# Substitutions in a nanobody against a Holliday junction resolvase

The target is a Holliday junction resolvase from Nanoarchaeota, possibly a single domain of it.

Target sequence: MANNYKIGYYYERKVKSILEKQGYTTWRTPGSHSPIDIIALSRDGKIKLIQVKRNRKKIKLHNINYMDLYQLYNLVKYYEKSQNIDIEVWIFNENNLDIYNKNDILNIKNAISLQS

Starting nanobody, numbered sequentially rather than by an antibody scheme: QVQLVESGGGSVQAGGSLRLSCVASGDTLRIQGMGWFRQAPGKEREGVAALRKAVESYYYADSVKGRFTVSLDNAKNTVYLQMNSLKPEDTALYYCAATNVGGRVTLGPKQFDYWGQGTQVTVSA

Computed backbone of the complex, before any changes:
């Protein structure tokens, strides 16, 4: 059932287009086991690691798949102090885009604990 | 390119209420934060209220807490400022502002990339 709403190439290409207009070089990640869908590199060497989600209804960060969220949290924790690596979740809802950053992901620790 | 157009300013007696609106148009999908600033004659521009869209965080200047409420109608790309219990000290030109960087939403004006032309609010004693 989750696969019926999997973000396809359309929304990932939309993320790439937005970032490329801002001067990033972007790649889609291969495979389905990565918590990151898009890698973006700026001219000054900064890196964005982006998970792309789509949902018909507006959802908050803690409502995404628990295993994806757990993997994102661990990745953010590992790079917590990096000034050059941003980790983001981009959630598309019809005519809306919400972007969550490293600090948002770190702050869901209590939500993960309450859900488990 | 984002355009911001404020409306709803005017004159009101102390104790009254006004509701400001700010409509965003253009490349609005990436907007992650919006806020209201004000500037009285002879003073520096100051942050009044701001919100961060994704996390639904709200920020208010101490001078307006409990009296002003910022809100967003995401479907209309419109941010509102409900101003209650207005005081003569609230007289100022009120500006709408927006940013694409949600982690930098504060009451500091340097964190905002897009600005409206302002709408005048005048509160008489």
């Amino acid at each position: 059932m989750a696969n019926n709403y999997k973000i396809g190439y359309y929304y990932e290409r939309k993320v790439k287009s937005i970032l490329e207009k801002q001067g990033y070089t972007t790649w889609r990640t291969p495979g389905s086991h990565s918590p990151i869908d898009i890698i973006a590199l700026s001219r000054d060497g900064k890196i964005k690691l982006i998970q792309v989600k789509r949902n018909r209804k507006k959802i908050k960060l803690h409502n995404i798949n628990y295993m994806d969220l757990y993997q994102l949290y661990n990745l953010v924790k590992y790079y917590e102090k990096s000034q050059n690596i941003d980790i983001e979740v981009w959630i598309f809802n019809e005519n809306n885009l919400d972007i969550y950053n490293k600090n948002d992901i770190l702050n869901i620790k209590n939500a993960i604990s309450l859900q488990s | 390119q984002v355009q911001l157009v404020e409306s709803g300013g005017g004159s009101v007696q102390a104790g009254g209420s006004l509701r400001l609106s700010c409509v965003a148009s253009g490349d609005t999908l990436r907007i992650q934060g919006m806020g209201w600033f004000r500037q009285a004659p002879g003073k520096e521009r100051e942050g009044v209220a701001a919100l961060r869209k994704a996390v639904e965080s709200y920020y208010y200047a101490d001078s307006v807490k409990g009296r002003f409420t910022v809100s967003l109608d995401n479907a209309k790309n419109t941010v509102y400022l409900q101003m209650n219990s207005l005081k003569p000290e609230d007289t100022a030109l009120y500006y709408c502002a927006a940013t694409n960087v949600g982690g930098r939403v504060t009451l500091g004006p340097k964190q905002f990339d897009y600005w409206g032309q302002g709408t005048q609010v005048t509160v008489s004693a």

However plausible they seem, all structures and binding effects here are computed, not measured.

## CDR1 and CDR2 along the target strand

The starting nanobody is the first template. Its CDR2 residue Lys53 hydrogen-bonds to target Asn96 and the backbone of target Leu97. What does Lys53→Tyr do?

Prediction: The mutant is expected to bind far more weakly, and no reliable complex emerges. A rigid ring probably cannot reproduce the bonds made by lysine's flexible, amine-tipped chain.

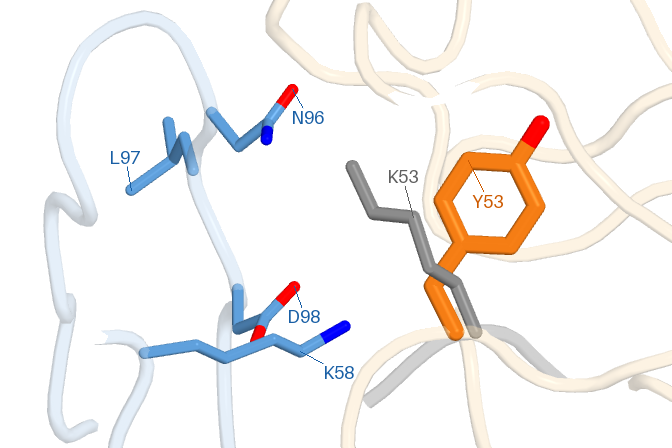
Lys53→Tyr near target Lys58, Asn96, Leu97 and Asp98, with the old side chain gray, the new one orange and target residues blue. The close-ups each come from a single predicted structure, whose polar contacts are dashed; the description keeps to bonds found in a majority of the models.

Leu29 in CDR1 rests against target Asn96 and Leu97, while Arg52 in CDR2 forms a salt bridge with target Asp104. How do Leu29→Gln and Arg52→Leu fare together?

Prediction: By the score, the pair is far inferior. The binder's placement becomes uncertain. Losing either a hydrophobic contact or a charge pair could be responsible.

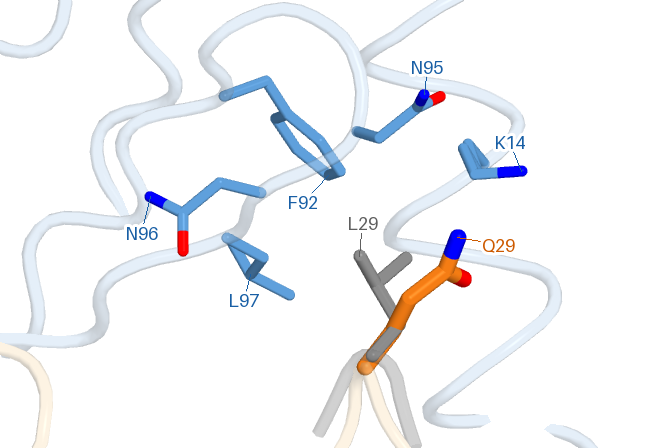
Leu29→Gln, superimposed on the template's pose, near target Lys14, Phe92, Asn96 and Leu97.

Binder Ala54 lies against target Asp98 and Tyr100, and its backbone hydrogen-bonds to the latter. What if Ala54→Phe accompanies Arg52→Gln at the salt bridge?

Prediction: Much weaker binding is predicted, with no dependable arrangement of the two proteins. Phenylalanine may crowd the strand, and glutamine lacks arginine's charge, but their effects cannot be separated.

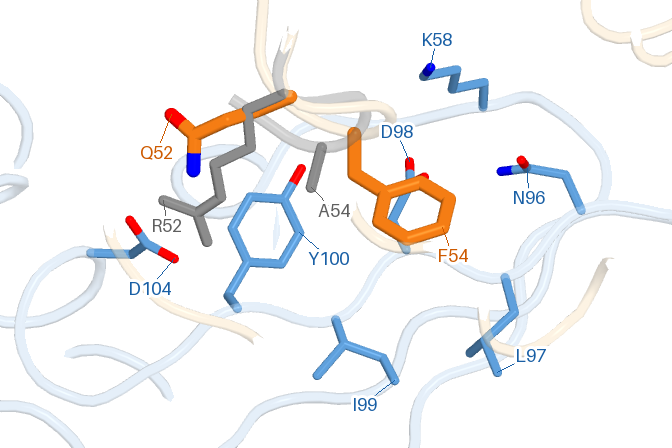
Ala54→Phe and Arg52→Gln, overlaid on the template's pose, near target Asp98, Tyr100 and Asp104.

Val55 in CDR2 touches the target's Tyr100. What follows from Val55→Thr, which exchanges a methyl group for a hydroxyl?

Prediction: This mutant is predicted to bind more tightly and becomes the template. Threonine keeps the same contact, so the contacts do not explain the gain. A polar group may suit a partly exposed position.

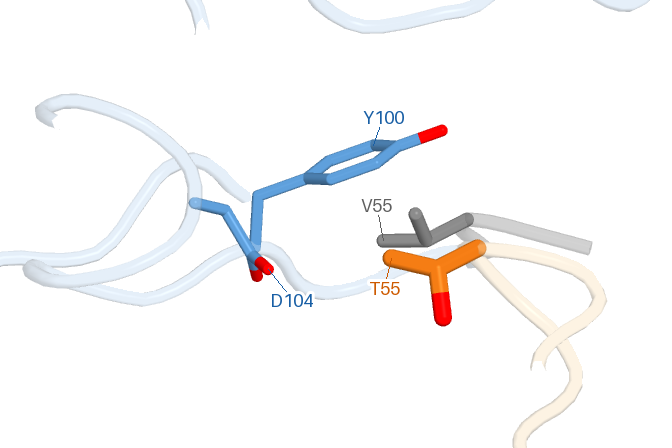
Val55→Thr beside target Tyr100 and Asp104.

In this template, binder Arg52 pairs with target Asp104 and also hydrogen-bonds to the backbone of target Ile99. What does Arg52→Asn do alone?

Prediction: It is far inferior by the score, and the complex cannot be modelled reliably. Short, neutral asparagine presumably lacks both the reach and the charge to link those partners.

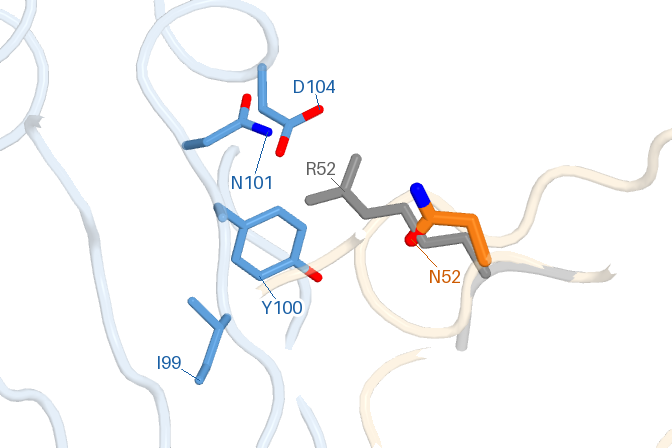
Arg52→Asn, placed on the template's pose, near target Ile99, Tyr100, Asn101 and Asp104.

## CDR3 and the target's lysine-bearing loop

Thr106 in CDR3 has no consistent contact with the target. How does Thr106→Asn compare with the template?

Prediction: The two are about level by the score, so the template stays. Asparagine finds no lasting partner either, which probably explains why this polar exchange matters little.

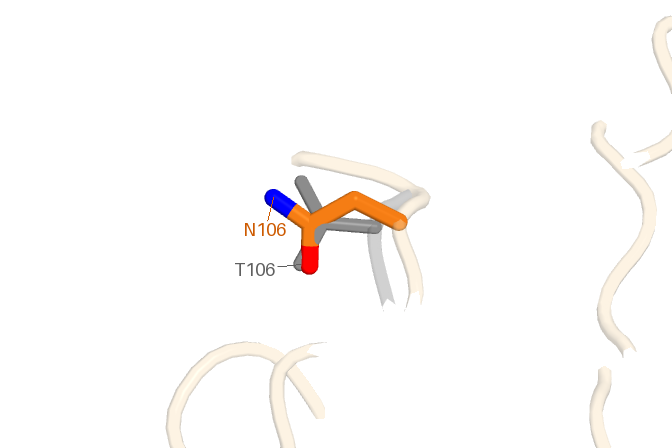
Thr106→Asn, with no target residue close enough to draw.

Glu56 in CDR2 forms a salt bridge with target Lys60, and Asn100 in CDR3 grazes target Gln22. What comes of Glu56→Val with Asn100→Tyr?

Prediction: Computed binding is essentially unchanged, and neither substitution is kept. Each new side chain only brushes the old partner. Binder Val101 loses its packing against target Ile18, Trp90 and Ile99, while binder Leu29 and Arg30 gain contact with target Leu97 and Ile18, respectively. These gains may offset the lost packing and salt bridge.

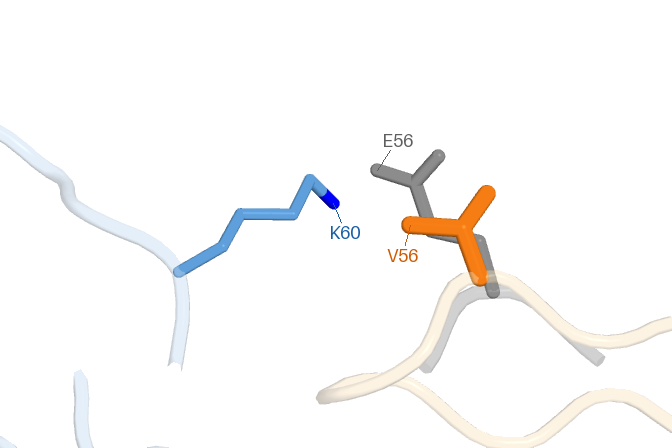
Glu56→Val beside target Lys60.

Binder Glu56 thus still pairs with target Lys60, whereas Gly102 and Pro109 in CDR3 have no regular partners. What do Glu56→Asp, Gly102→Ala and Pro109→Leu do together?

Prediction: Tighter binding is predicted, and all three enter the template. Asp56 forms salt bridges with target Lys58 and Lys60, Ala102 settles against target Ile99, and Leu109 stays out of steady contact. Binder Leu29 gains packing against target Leu97, and the backbone of binder Lys53 bonds to target Lys58. Meanwhile, binder Thr55 loses its packing with target Tyr100, as does binder Val101 with target Ile18 and Trp90. The shorter acid and the added methyl group are both plausible contributors, but neither is tested alone.

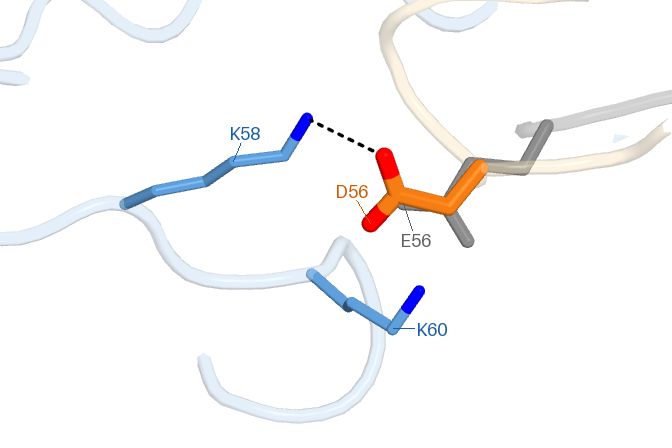
Glu56→Asp with target Lys58 and Lys60.

## CDR1 and CDR2 at the helix and strand

In CDR1, Arg30 leans on Ile18 and Gln22 of a target helix, while Met34 makes no sustained target contact. What is the effect of Arg30→Ala with Met34→Tyr?

Prediction: The mutant is superior by the score, and both substitutions carry forward. Ala30 only skims target Ile18 and Leu97, Tyr34 has no steady partner, and the backbone of binder Ala54 gains a hydrogen bond to target Lys60. Removing a long, charged chain may let the loops settle, or tyrosine may reshape them from within.

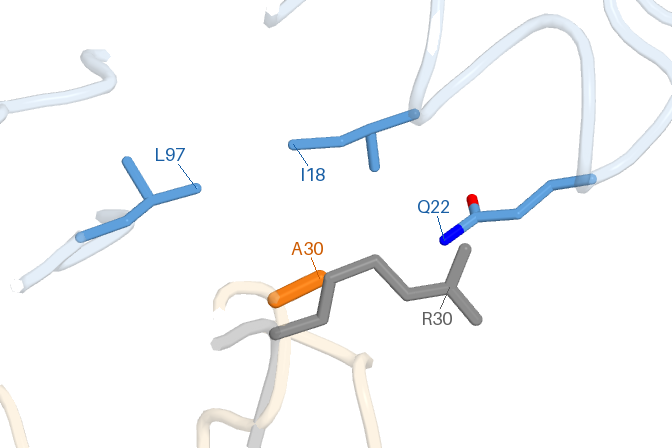
Arg30→Ala near target Ile18, Gln22 and Leu97.

Binder Leu29 sits against target Asn96 and Leu97, and binder Thr55 now lightly touches target Lys60 and Tyr100. How does Leu29→Arg with Thr55→Gln perform?

Prediction: Modelled binding is much weaker, and no trustworthy pose is found. Putting a charge where leucine packs is a likely cost, although the longer side chain at position 55 may contribute.

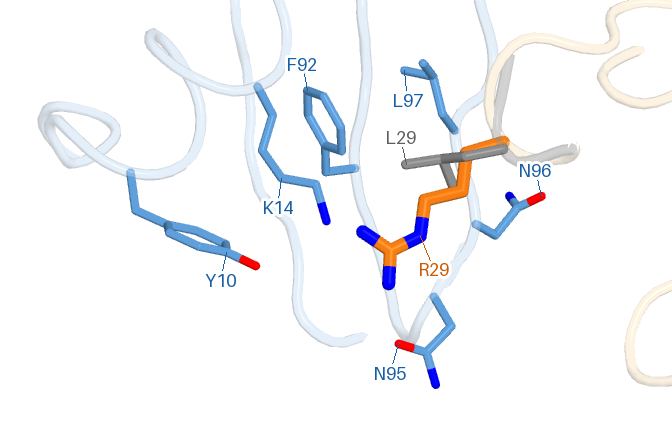
Leu29→Arg, superimposed on the template's pose, near target Tyr10, Lys14, Asn96 and Leu97.

Gln32 in CDR1 hydrogen-bonds to the backbone of target Leu97 and Ile99 and lies against target Asp98 and Ile99. What happens with Gln32→Ser?

Prediction: The mutant is predicted to bind more weakly. Serine makes no lasting target contact, and binder Lys53 also loses its bond to target Asn96. Polarity alone seems insufficient: the side chain must be long enough to reach the strand's backbone.

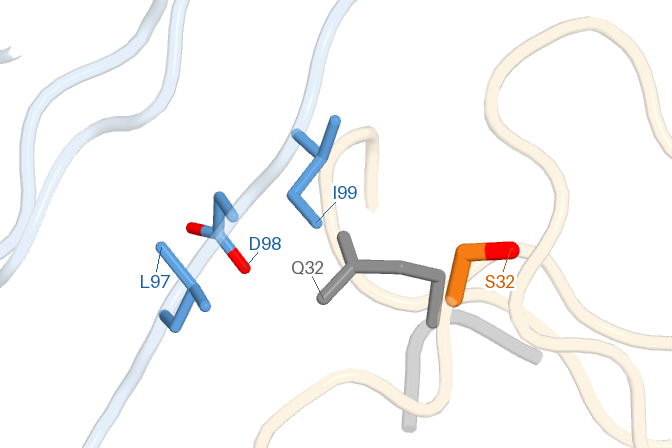
Gln32→Ser beside target Leu97, Asp98 and Ile99.

The template retains Leu29 against target Asn96 and Leu97. What does the single substitution Leu29→Tyr do?

Prediction: Tyrosine is inferior by the score. It contacts target Lys14, Ile18 and Leu97 and makes a backbone-to-backbone hydrogen bond with Leu97, but no longer packs against target Asn96. The ring may fit the strand less well than leucine, despite reaching new partners on the helix.

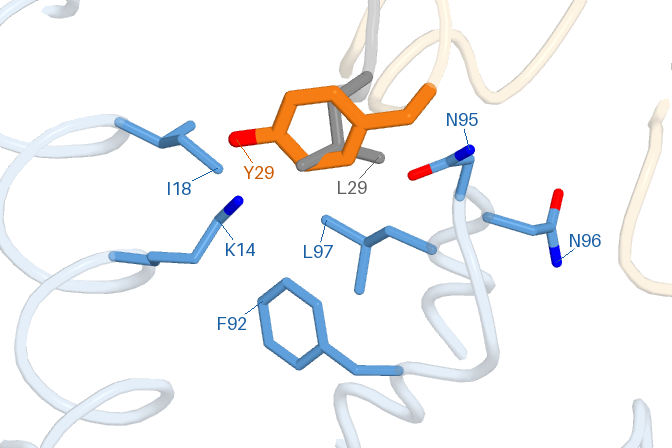
Leu29→Tyr among target Lys14, Ile18, Asn96 and Leu97.

Binder Lys53 still bonds to target Asn96 and the backbone of target Leu97. How does Lys53→Phe fare?

Prediction: Far weaker binding is expected. Phenylalanine loses those bonds and merely grazes target Lys60 and Asp98. Together with the earlier tyrosine mutant, this suggests a need for a flexible hydrogen-bond donor that aromatic bulk cannot meet.

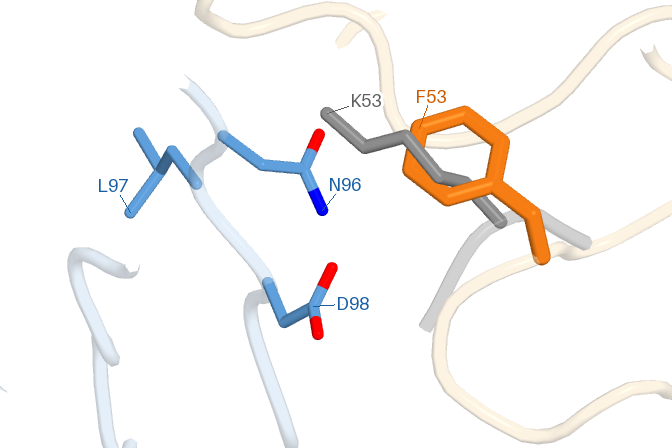
Lys53→Phe near target Asn96, Leu97 and Asp98.

What if binder Leu29, packed against target Asn96 and Leu97, becomes small and polar through Leu29→Ser?

Prediction: By the score, this mutant is greatly inferior. Its main chain hydrogen-bonds to that of target Leu97, but the packing disappears. Since tyrosine keeps some packing and costs less, nonpolar surface appears important here.

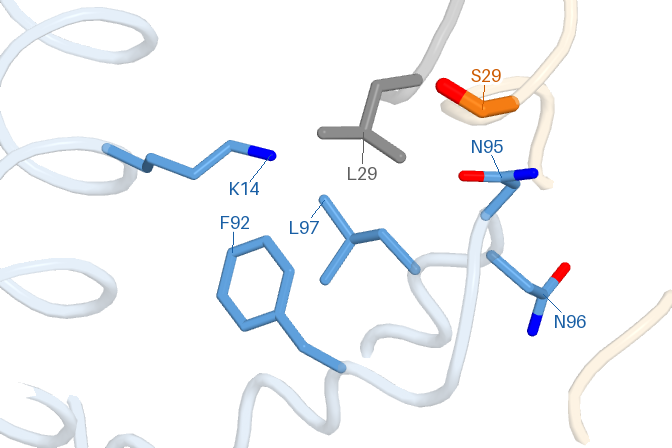
Leu29→Ser near target Lys14, Phe92, Asn96 and Leu97.

## The flanks around target Lys21 and Asp104

Asp27 in CDR1 forms a salt bridge with target Lys21. Binder Arg52 links target Asp104 and the backbone of target Ile99, a residue that binder Ala102 also touches. What do Asp27→Tyr, Arg52→Lys and Ala102→Val do together?

Prediction: The combination is predicted to bind much more weakly. Tyr27 packs against and hydrogen-bonds to target Lys21, without the charge pair. Lys52 keeps its salt bridge but loses the backbone bond. Val102 contacts target Ile99 and Asn101, while binder Gln32 loses its packing with target Asp98. The lost polar interactions may outweigh the added packing, though no single substitution can be blamed.

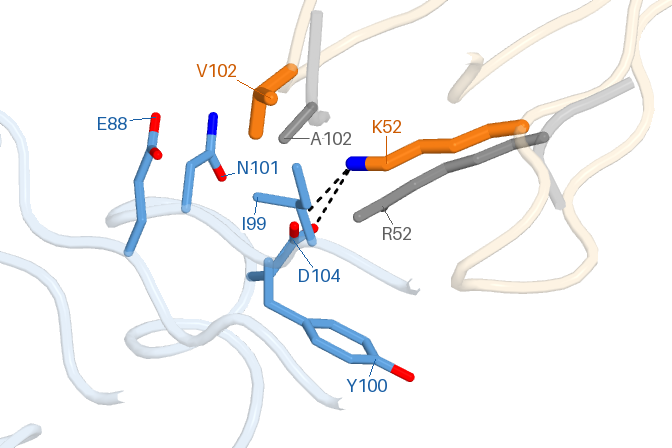
Ala102→Val and Arg52→Lys near target Glu88, Ile99, Asn101 and Asp104.

Binder Asp27 pairs with target Lys21. Further along CDR1, Ala30 brushes target Ile18 and Leu97, and Ile31 just reaches that same leucine. What results from Asp27→Gly, Ala30→Tyr and Ile31→Leu?

Prediction: The mutant is inferior to the template by the score. Gly27 and Leu31 have no stable target contacts, and Tyr30 only skims target Leu97. The missing salt bridge is a plausible cause, as is an altered loop shape.

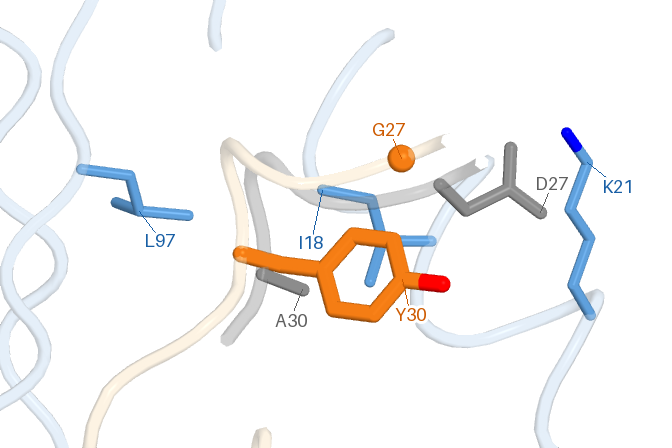
Ala30→Tyr and Asp27→Gly near target Ile18, Lys21 and Leu97.

Gly103 in CDR3 makes marginal contact with target Asn101 and Asp104. What does Gly103→Arg do?

Prediction: Binding is predicted to stay about the same, and the template keeps glycine. Arg103 grazes target Asn101, to which the backbone of binder Ala102 gains a hydrogen bond. No salt bridge forms with target Asp104, so a nearby opposite charge apparently offers no automatic benefit.

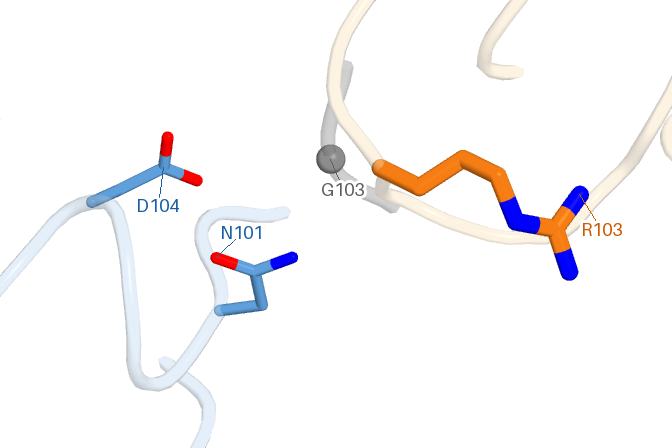
Gly103→Arg beside target Asn101 and Asp104.

Binder Asp27 and Asp56 pair with target Lys21 and Lys60, respectively, and binder Leu29 rests on target Asn96 and Leu97. How do Asp27→Pro, Leu29→Arg and Asp56→Ser fare together?

Prediction: The mutant is expected to bind far more weakly, and its position on the target is unresolved. It removes both acids, constrains the CDR1 backbone and puts a charge at a packing site, any of which could contribute.

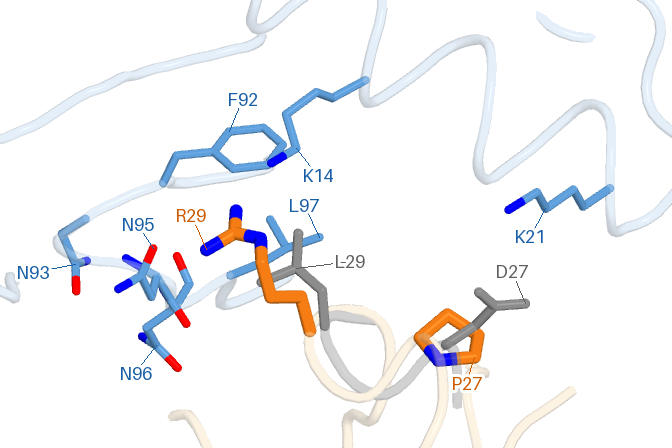
Leu29→Arg and Asp27→Pro, overlaid on the template's pose, near target Lys14, Lys21, Asn96 and Leu97.

## The whole interface

The best design carries Arg30→Ala, Met34→Tyr, Val55→Thr, Glu56→Asp, Gly102→Ala and Pro109→Leu. It is predicted to bind far more tightly than the starting nanobody, and its interface is modelled with confidence.

Final sequence: QVQLVESGGGSVQAGGSLRLSCVASGDTLAIQGYGWFRQAPGKEREGVAALRKATDSYYYADSVKGRFTVSLDNAKNTVYLQMNSLKPEDTALYYCAATNVAGRVTLGLKQFDYWGQGTQVTVSA

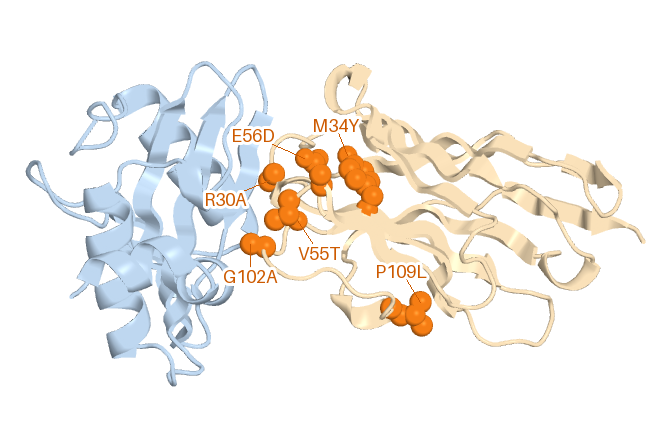
The final complex, with the target pale blue, the binder pale orange and side chains that differ from the start as orange spheres.

The predictions favor a binder that grips the target strand from Asn96 to Tyr100. Long polar side chains at binder Gln32, Arg52 and Lys53 reach its backbone, while Lys53 and framework Asn74 hydrogen-bond to target Asn96. Packing comes from binder Leu29, where a medium-sized aliphatic chain outperforms tyrosine and serine, and from the small Ala54 and Ala102.

Around this strand, the favored design pairs binder Arg52 with target Asp104, and binder Asp27 and Asp56 with target Lys21 and Lys60. The acid at position 56 seems negotiable, since one combination loses it without a net cost. Threonine is preferred to valine at position 55, the only retained substitution tested alone; the others are supported only in groups.

The predictions argue against aromatic rings at binder position 53, short side chains at 32 or 52, and polar or charged replacements for Leu29. They favor keeping these anchors while making modest adjustments around them.